Student: The target is the DUF7793 domain-containing protein from Owenweeksia hongkongensis: MSIFALLQLIDIFLMKEILTPKEQMKLLDSGILHCSITENAYLDVEDGRAIIEGVQAIYNGKKIPVFVDIRNAKGASSECRRLFQGKEIAKYQNACALLVDSPLTKLLGSFFLGLNKTEFPTRLFTNQNKALEWLKSYA

The starting minibinder is: SSREYRESVRGVPTERLRAILRRLRFALRALRLYQRDPEAFYAQVSEQVRQNAQAMSRRELRAFIRMVEDGVAAVEAELARRA

Tutor: Every structure and outcome here reflects a computational prediction of the interface, not a laboratory measurement.

Student: The first trial is E4D/F26L. Keep or toss?

Tutor: Toss; predicted binding worsens. The binder's Phe26 lies against target Ile18, Thr20, Glu53, Gly54 and Ala57, whereas leucine reaches only Ile18. Asp4 keeps the hydrogen bond to the backbone of target Met1 but loses the packing there. Losing the broad ring probably matters more, though the mutations aren't separated.

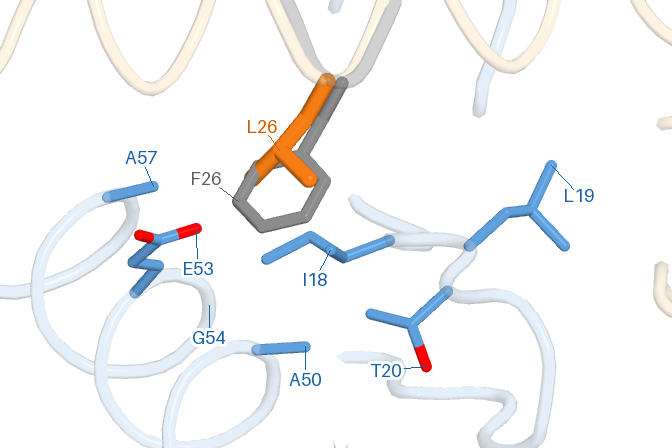
F26L beside target Ile18, Thr20, Glu53 and Ala57, with the old side chain gray, the new one orange and target residues blue. In every panel, a dashed line is a polar contact in that particular model; some don't hold up in repeat predictions, and the text doesn't count them.

Student: Would swapping the starting design, still our template, for R23Y/L31I improve the hit?

Tutor: No, a large predicted setback, with no reliable placement of the binder. In the template, Arg23 forms a salt bridge with target Asp11 while touching Leu7 and Ala57, and Leu31 meets target Phe13. Tyrosine cannot supply that positive charge, a plausible cause, although isoleucine's branching may also fit poorly.

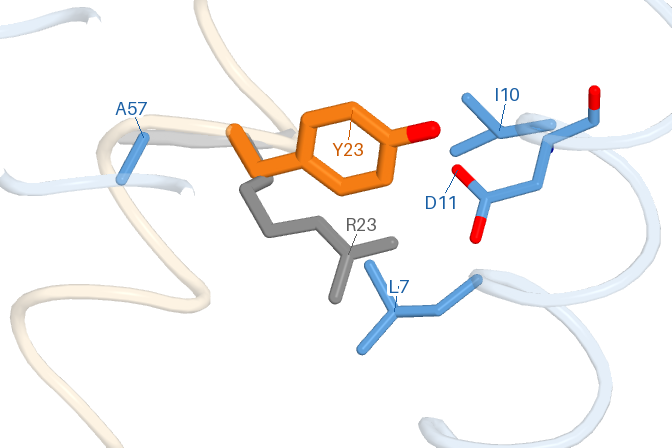
R23Y laid onto the earlier pose, near target Leu7, Asp11 and Ala57.

Student: Will E4R/R29Y/L31F let the binder engage the target more strongly?

Tutor: Yes, more strongly in the prediction, so this becomes the template. Arg29 only grazed target Leu19 and Thr20; tyrosine settles against both and Pro21. Phe31 extends from target Phe13 to Leu14, while Arg4 gives up the hydrogen bond to Met1. The rings likely bury more nonpolar surface, but no single mutation can take the credit.

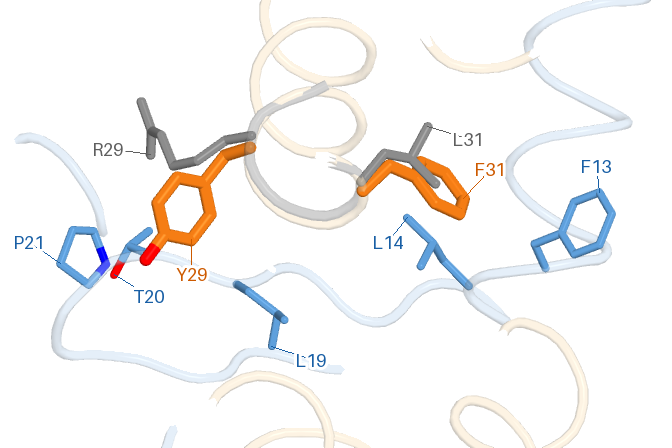
R29Y and L31F with target Phe13, Leu14, Leu19, Thr20 and Pro21.

Student: Would F26E/F31L count as affinity maturation?

Tutor: No, it erodes predicted affinity. Glu26 keeps target Ile18 and Thr20 but loses Glu53, Gly54 and Ala57, perhaps partly through repulsion from Glu53. Leu31 lets go of target Leu14. The binder's Arg22 trades target Gln56 for salt bridges to Glu46 and Glu53, and its Arg23 gains a backbone bond to Met15, apparently without compensating.

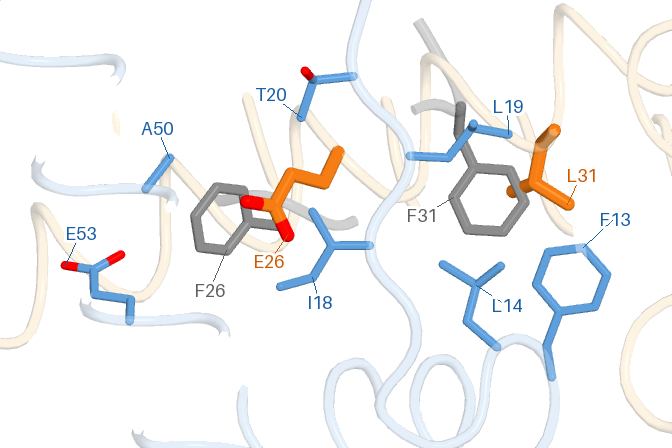
F26E and F31L near target Phe13, Leu14, Ile18, Thr20 and Glu53.

Student: F31L/Q44M: keep or toss?

Tutor: Either; predicted binding is about the same, and the template stays. Leu31 again loses target Leu14. Met44 preserves glutamine's contact with target Leu19 and adds a backbone hydrogen bond to Gln24, while binder Ala53 meets target Phe13. Either the ring at 31 is dispensable or these gains offset its loss.

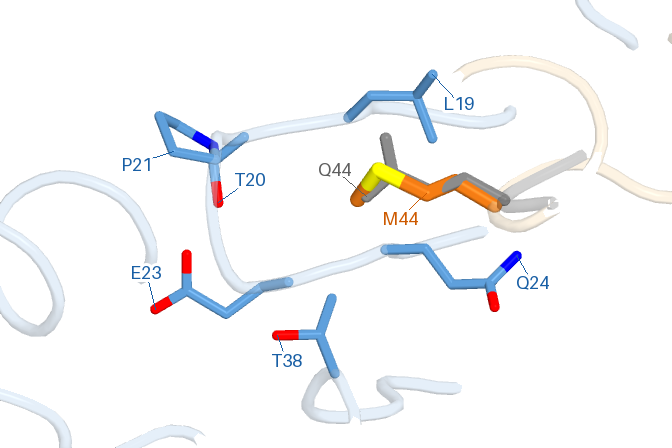
Q44M near target Leu19, Pro21 and Gln24.

Student: Would R23K/L24N/M67L be an improvement?

Tutor: No, it is predicted to be a lateral move, so we leave it. Lys23 loses target Ala57 but retains Leu7 and the Asp11 salt bridge, suggesting that charge is what counts. Asn24 only brushes target Leu6 and Leu7, where leucine nestled, and Leu67 keeps Met1 but loses Leu6. The contacts don't explain why those losses cost so little.

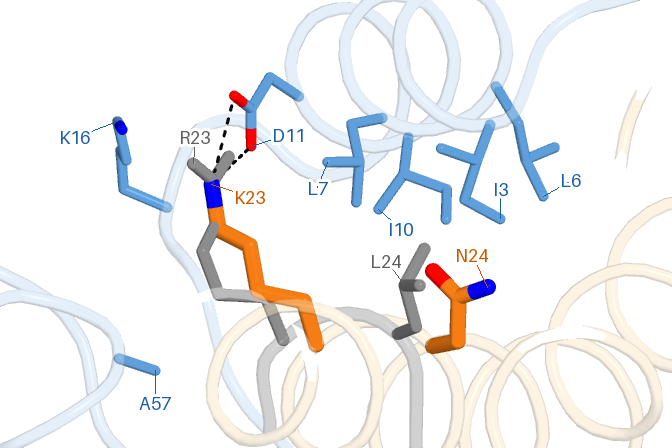
R23K and L24N near target Leu6, Leu7, Asp11 and Ala57.

Student: Will L24D/F26L/V75F strengthen engagement?

Tutor: No, predicted binding is far weaker, with no dependable arrangement of the complex. Neutral asparagine was tolerated at 24, but aspartate brings a charge beside target Leu6 and Leu7, which is probably costly to bury. Leu26 again removes the broad ring, and Phe75 may crowd target Ile3, which valine touched.

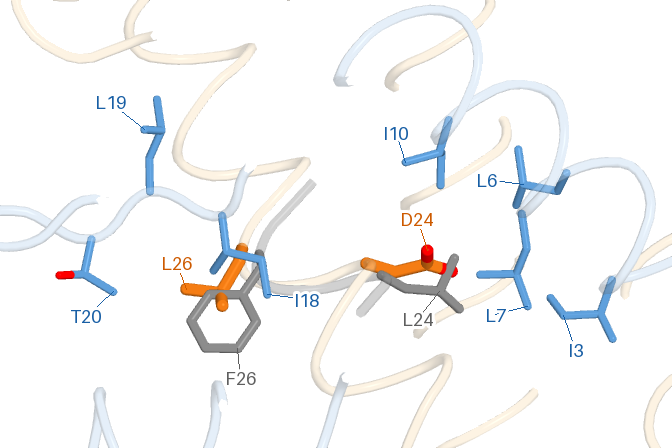
F26L and L24D laid onto the earlier pose, near target Leu6, Leu7, Ile18 and Thr20.

Student: Does Y5W/R23F mature affinity?

Tutor: No, predicted affinity falls sharply and the docking becomes uncertain. Tyr5 covers target Met1, Ser2, Ile3 and Leu6, where tryptophan may be too bulky. Phe23, like tyrosine earlier, cannot pair with target Asp11, which strengthens the case for a positive charge there.

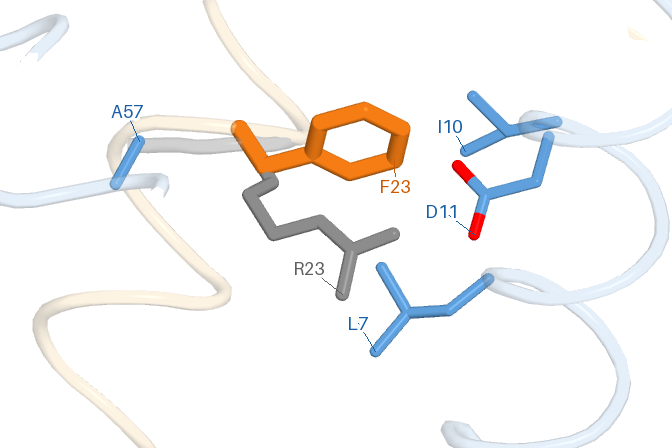
R23F laid onto the earlier pose, near target Leu7, Asp11 and Ala57.

Student: Keep or toss F31L/Q48Y?

Tutor: Toss; predicted binding is much worse. Tyr48 touches target Met15 as glutamine did, but Leu31 has no stable partner now. Binder Ala30, Val45 and Arg22 also lose packing or bonding to target Leu14, Leu19 and Gln56, respectively. Since F31L was tolerated alongside Q44M, the tyrosine may be shifting the fit, though it isn't tested alone.

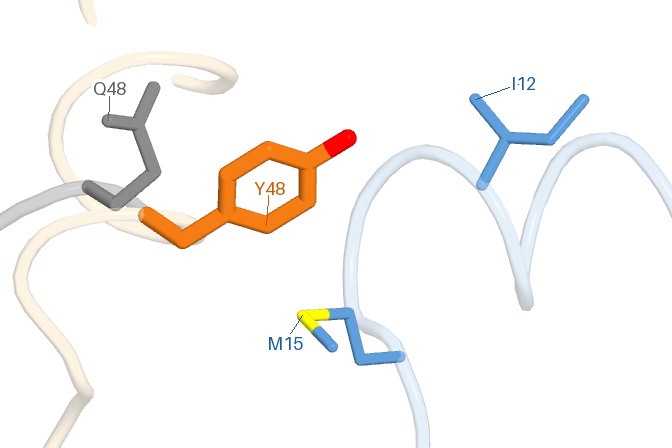
Q48Y beside target Ile12 and Met15.

Student: Would moving to Y5R/M67I improve our hit?

Tutor: Yes, a predicted improvement, and it becomes the template. Arg5 keeps target Ser2 and Ile3 but gives up Met1 and Leu6, both of which Ile67 touches, as methionine did. Binder Phe64 gains target Leu6, while Val68 loses target Ile10. The region may settle better around Leu6, but the contacts offer no clear explanation.

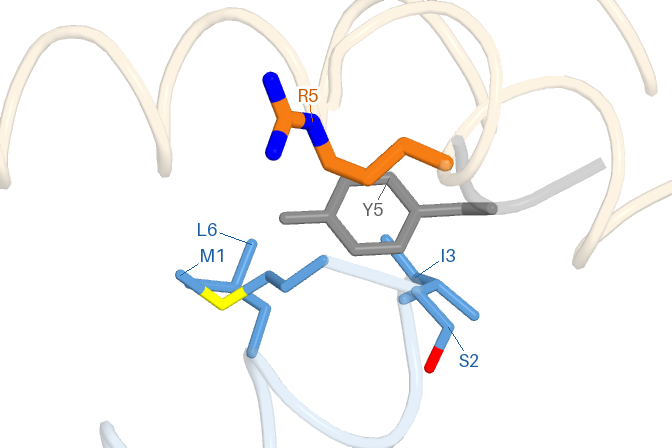
Y5R with target Met1, Ser2, Ile3 and Leu6.

Student: Will R16E/Y29Q/I67K engage more strongly?

Tutor: No, far less strongly by prediction, and no convincing complex emerges. Glu16 reverses the charge of a side chain resting on target Phe4. Gln29 removes the ring covering target Leu19, Thr20 and Pro21, and Lys67 brings charge to Met1 and Leu6. Each could spoil nonpolar packing.

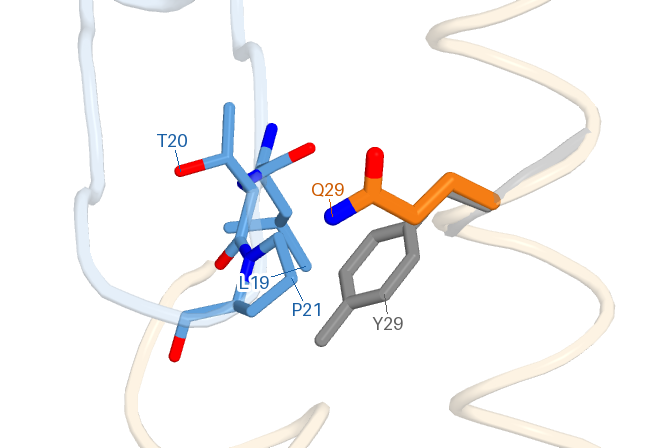
Y29Q laid onto the earlier pose, beside target Leu19, Thr20 and Pro21.

Student: Is R22A/G71A affinity-maturing?

Tutor: No, it greatly erodes predicted affinity. Arg22 lay along target Glu53 and Gln56, hydrogen-bonding to the latter; alanine holds neither. Ala71 meets target Ile3 more fully than glycine, yet binder Ser8, Phe26 and Phe41 lose target Ser2, Ala57 and Leu19, respectively. Position 22 may need more reach, or the added methyl at 71 may nudge the partners apart.

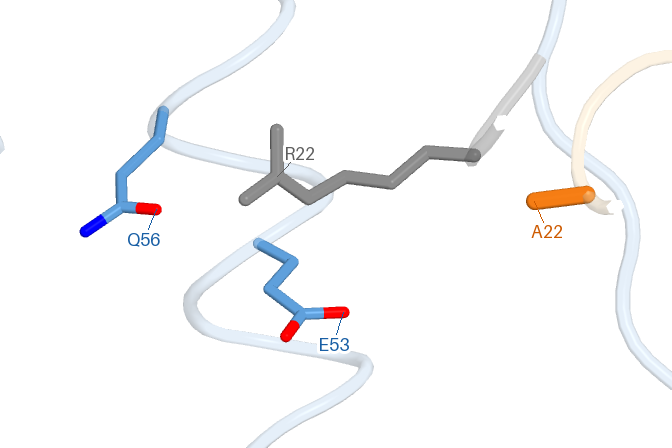
R22A near target Glu53 and Gln56.

Student: V49A/I67P: keep or toss?

Tutor: Toss; predicted binding is far worse, and the binder's position is unresolved. Val49 sits against target Leu14, Met15 and Glu17, where alanine would leave a gap. Pro67 replaces a partner of target Met1 and Leu6 and, lacking a backbone NH, probably disrupts the binder's fifth helix.

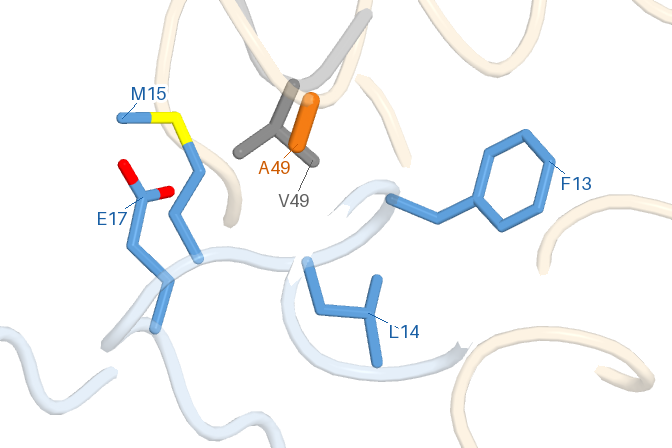
V49A laid onto the earlier pose, near target Leu14, Met15 and Glu17.

Student: Would R4L/R16I/V49F beat the template?

Tutor: No, a major predicted setback, without a trustworthy binding mode. Phenylalanine may overfill valine's space by target Leu14 and Met15. Replacing the arginines also alters the surfaces facing target Met1, Ser2 and Phe4, so a size limit at 49 remains an inference.

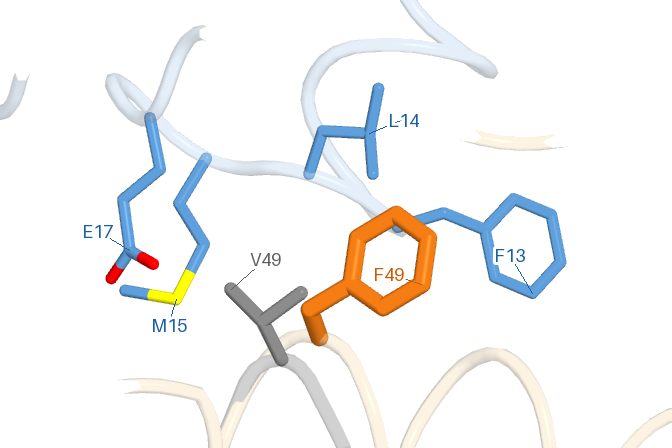
V49F laid onto the earlier pose, near target Leu14, Met15 and Glu17.

Student: Will S46T/A53L tighten the binder's hold?

Tutor: No, the modelled hold is much weaker, with no settled docking. Ser46, in a binder loop, hydrogen-bonds to target Glu17 through both backbone and side chain. Threonine retains the hydroxyl, but its methyl could disturb that geometry. Ala53 only skims target Phe13, yet leucine may find no room there.

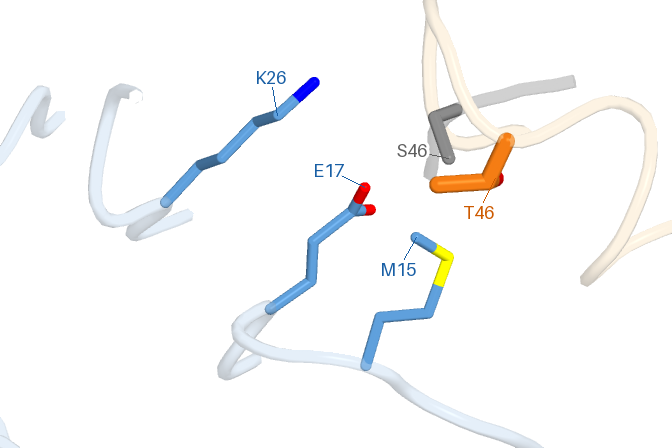
S46T laid onto the earlier pose, near target Met15, Glu17 and Lys26.

Student: Would R23V/L24V/Q44L mature affinity?

Tutor: No, predicted affinity drops steeply, and the placement is unreliable. Val23 cannot form the salt bridge to target Asp11. Val24 offers less reach toward target Ile3, Leu6 and Leu7, and Leu44 lacks glutamine's side-chain hydrogen bond to target Gln24. Since other replacements at 24 and 44 were tolerated, the missing charge is the leading suspect.

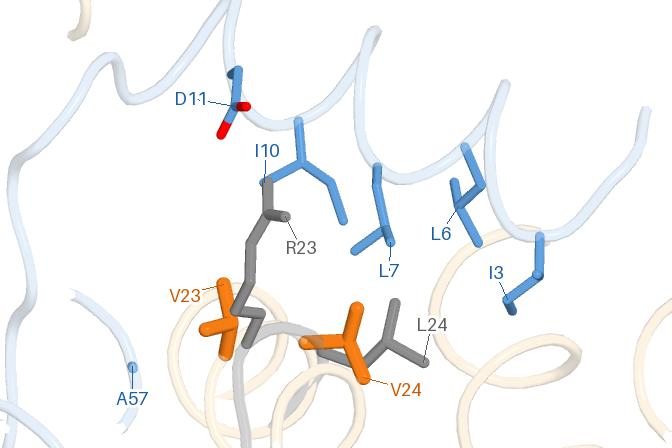
R23V and L24V laid onto the earlier pose, near target Ile3, Leu6, Leu7 and Asp11.

Student: And R4H/R22L, keep or toss?

Tutor: Keep; predicted binding improves, making this the template. Leu22 gives up the hydrogen bond to target Gln56 but lies against Glu53, Gln56 and now Ala57, which binder Arg23 also regains. His4 retains target Met1 and loses Ser2, and binder Arg5 loses target Ile3. Taken with the alanine variant, this suggests that packing at 22 matters more than charge, though His4 may contribute.

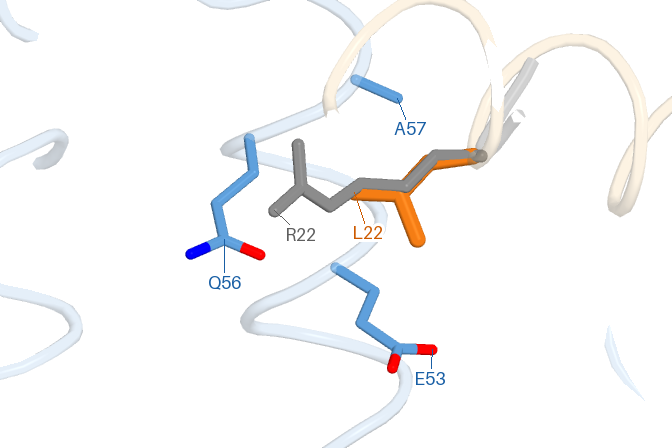
R22L with target Glu53, Gln56 and Ala57.

Student: Would switching to F26K/F64P improve the hit?

Tutor: No, a severe predicted setback, leaving no credible complex. Lysine replaces the ring spanning target Ile18, Thr20, Glu53, Gly54 and Ala57. Proline removes another that covers target Leu6, Leu9, Ile10 and Phe13, and probably bends the binder's fifth helix. Either could be enough.

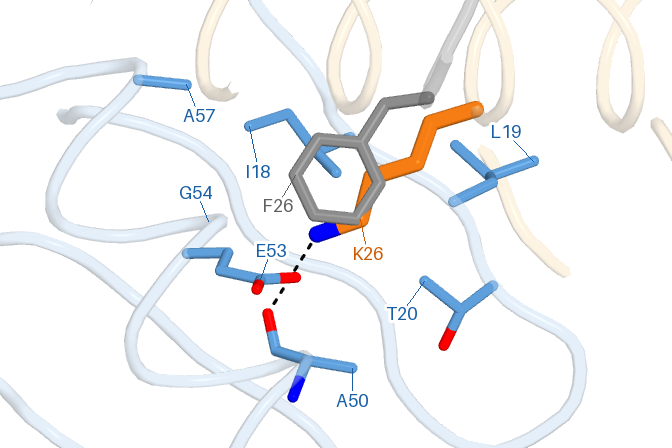
F26K laid onto the earlier pose, near target Ile18, Thr20, Glu53 and Ala57.

Student: Which design is best overall?

Tutor: The one carrying E4H/Y5R/R22L/R29Y/L31F/M67I, with a confidently modelled interface and far better predicted binding than the start: SSRHRRESVRGVPTERLRAILLRLRFALYAFRLYQRDPEAFYAQVSEQVRQNAQAMSRRELRAFIRIVEDGVAAVEAELARRA

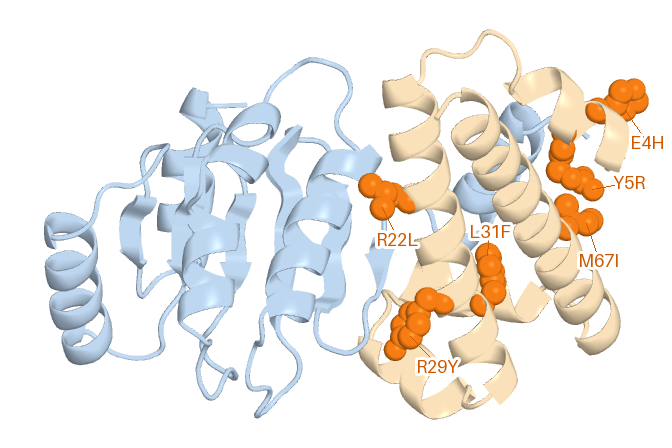
The final complex, with the target pale blue, the binder pale orange and side chains that differ from the start as orange spheres.

Student: So what does this target want from a binder?

Tutor: The predictions favor broad nonpolar coverage of the target's N-terminal helix, from Ile3 to Leu14, supplied by binder Ile20, Leu24, Phe31, Phe64 and Ile67, with some latitude at 24, 31 and 67. They favor binder Phe26 between target Ile18 and Ala57, Tyr29 over target Leu19 to Pro21, and Leu22 against target Glu53 to Ala57. The polar anchors are arginine or lysine at 23 for target Asp11, and Ser46 for target Glu17. Valine seems the fitting size at 49.

Because the mutations came in groups, the warnings are inferences too. The predictions disfavor losing the charge at 23 or the ring at 26, shrinking 22 to alanine, burying charge at 24 or 67, adding bulk at 48, 49 or 53, and putting proline in the fifth helix.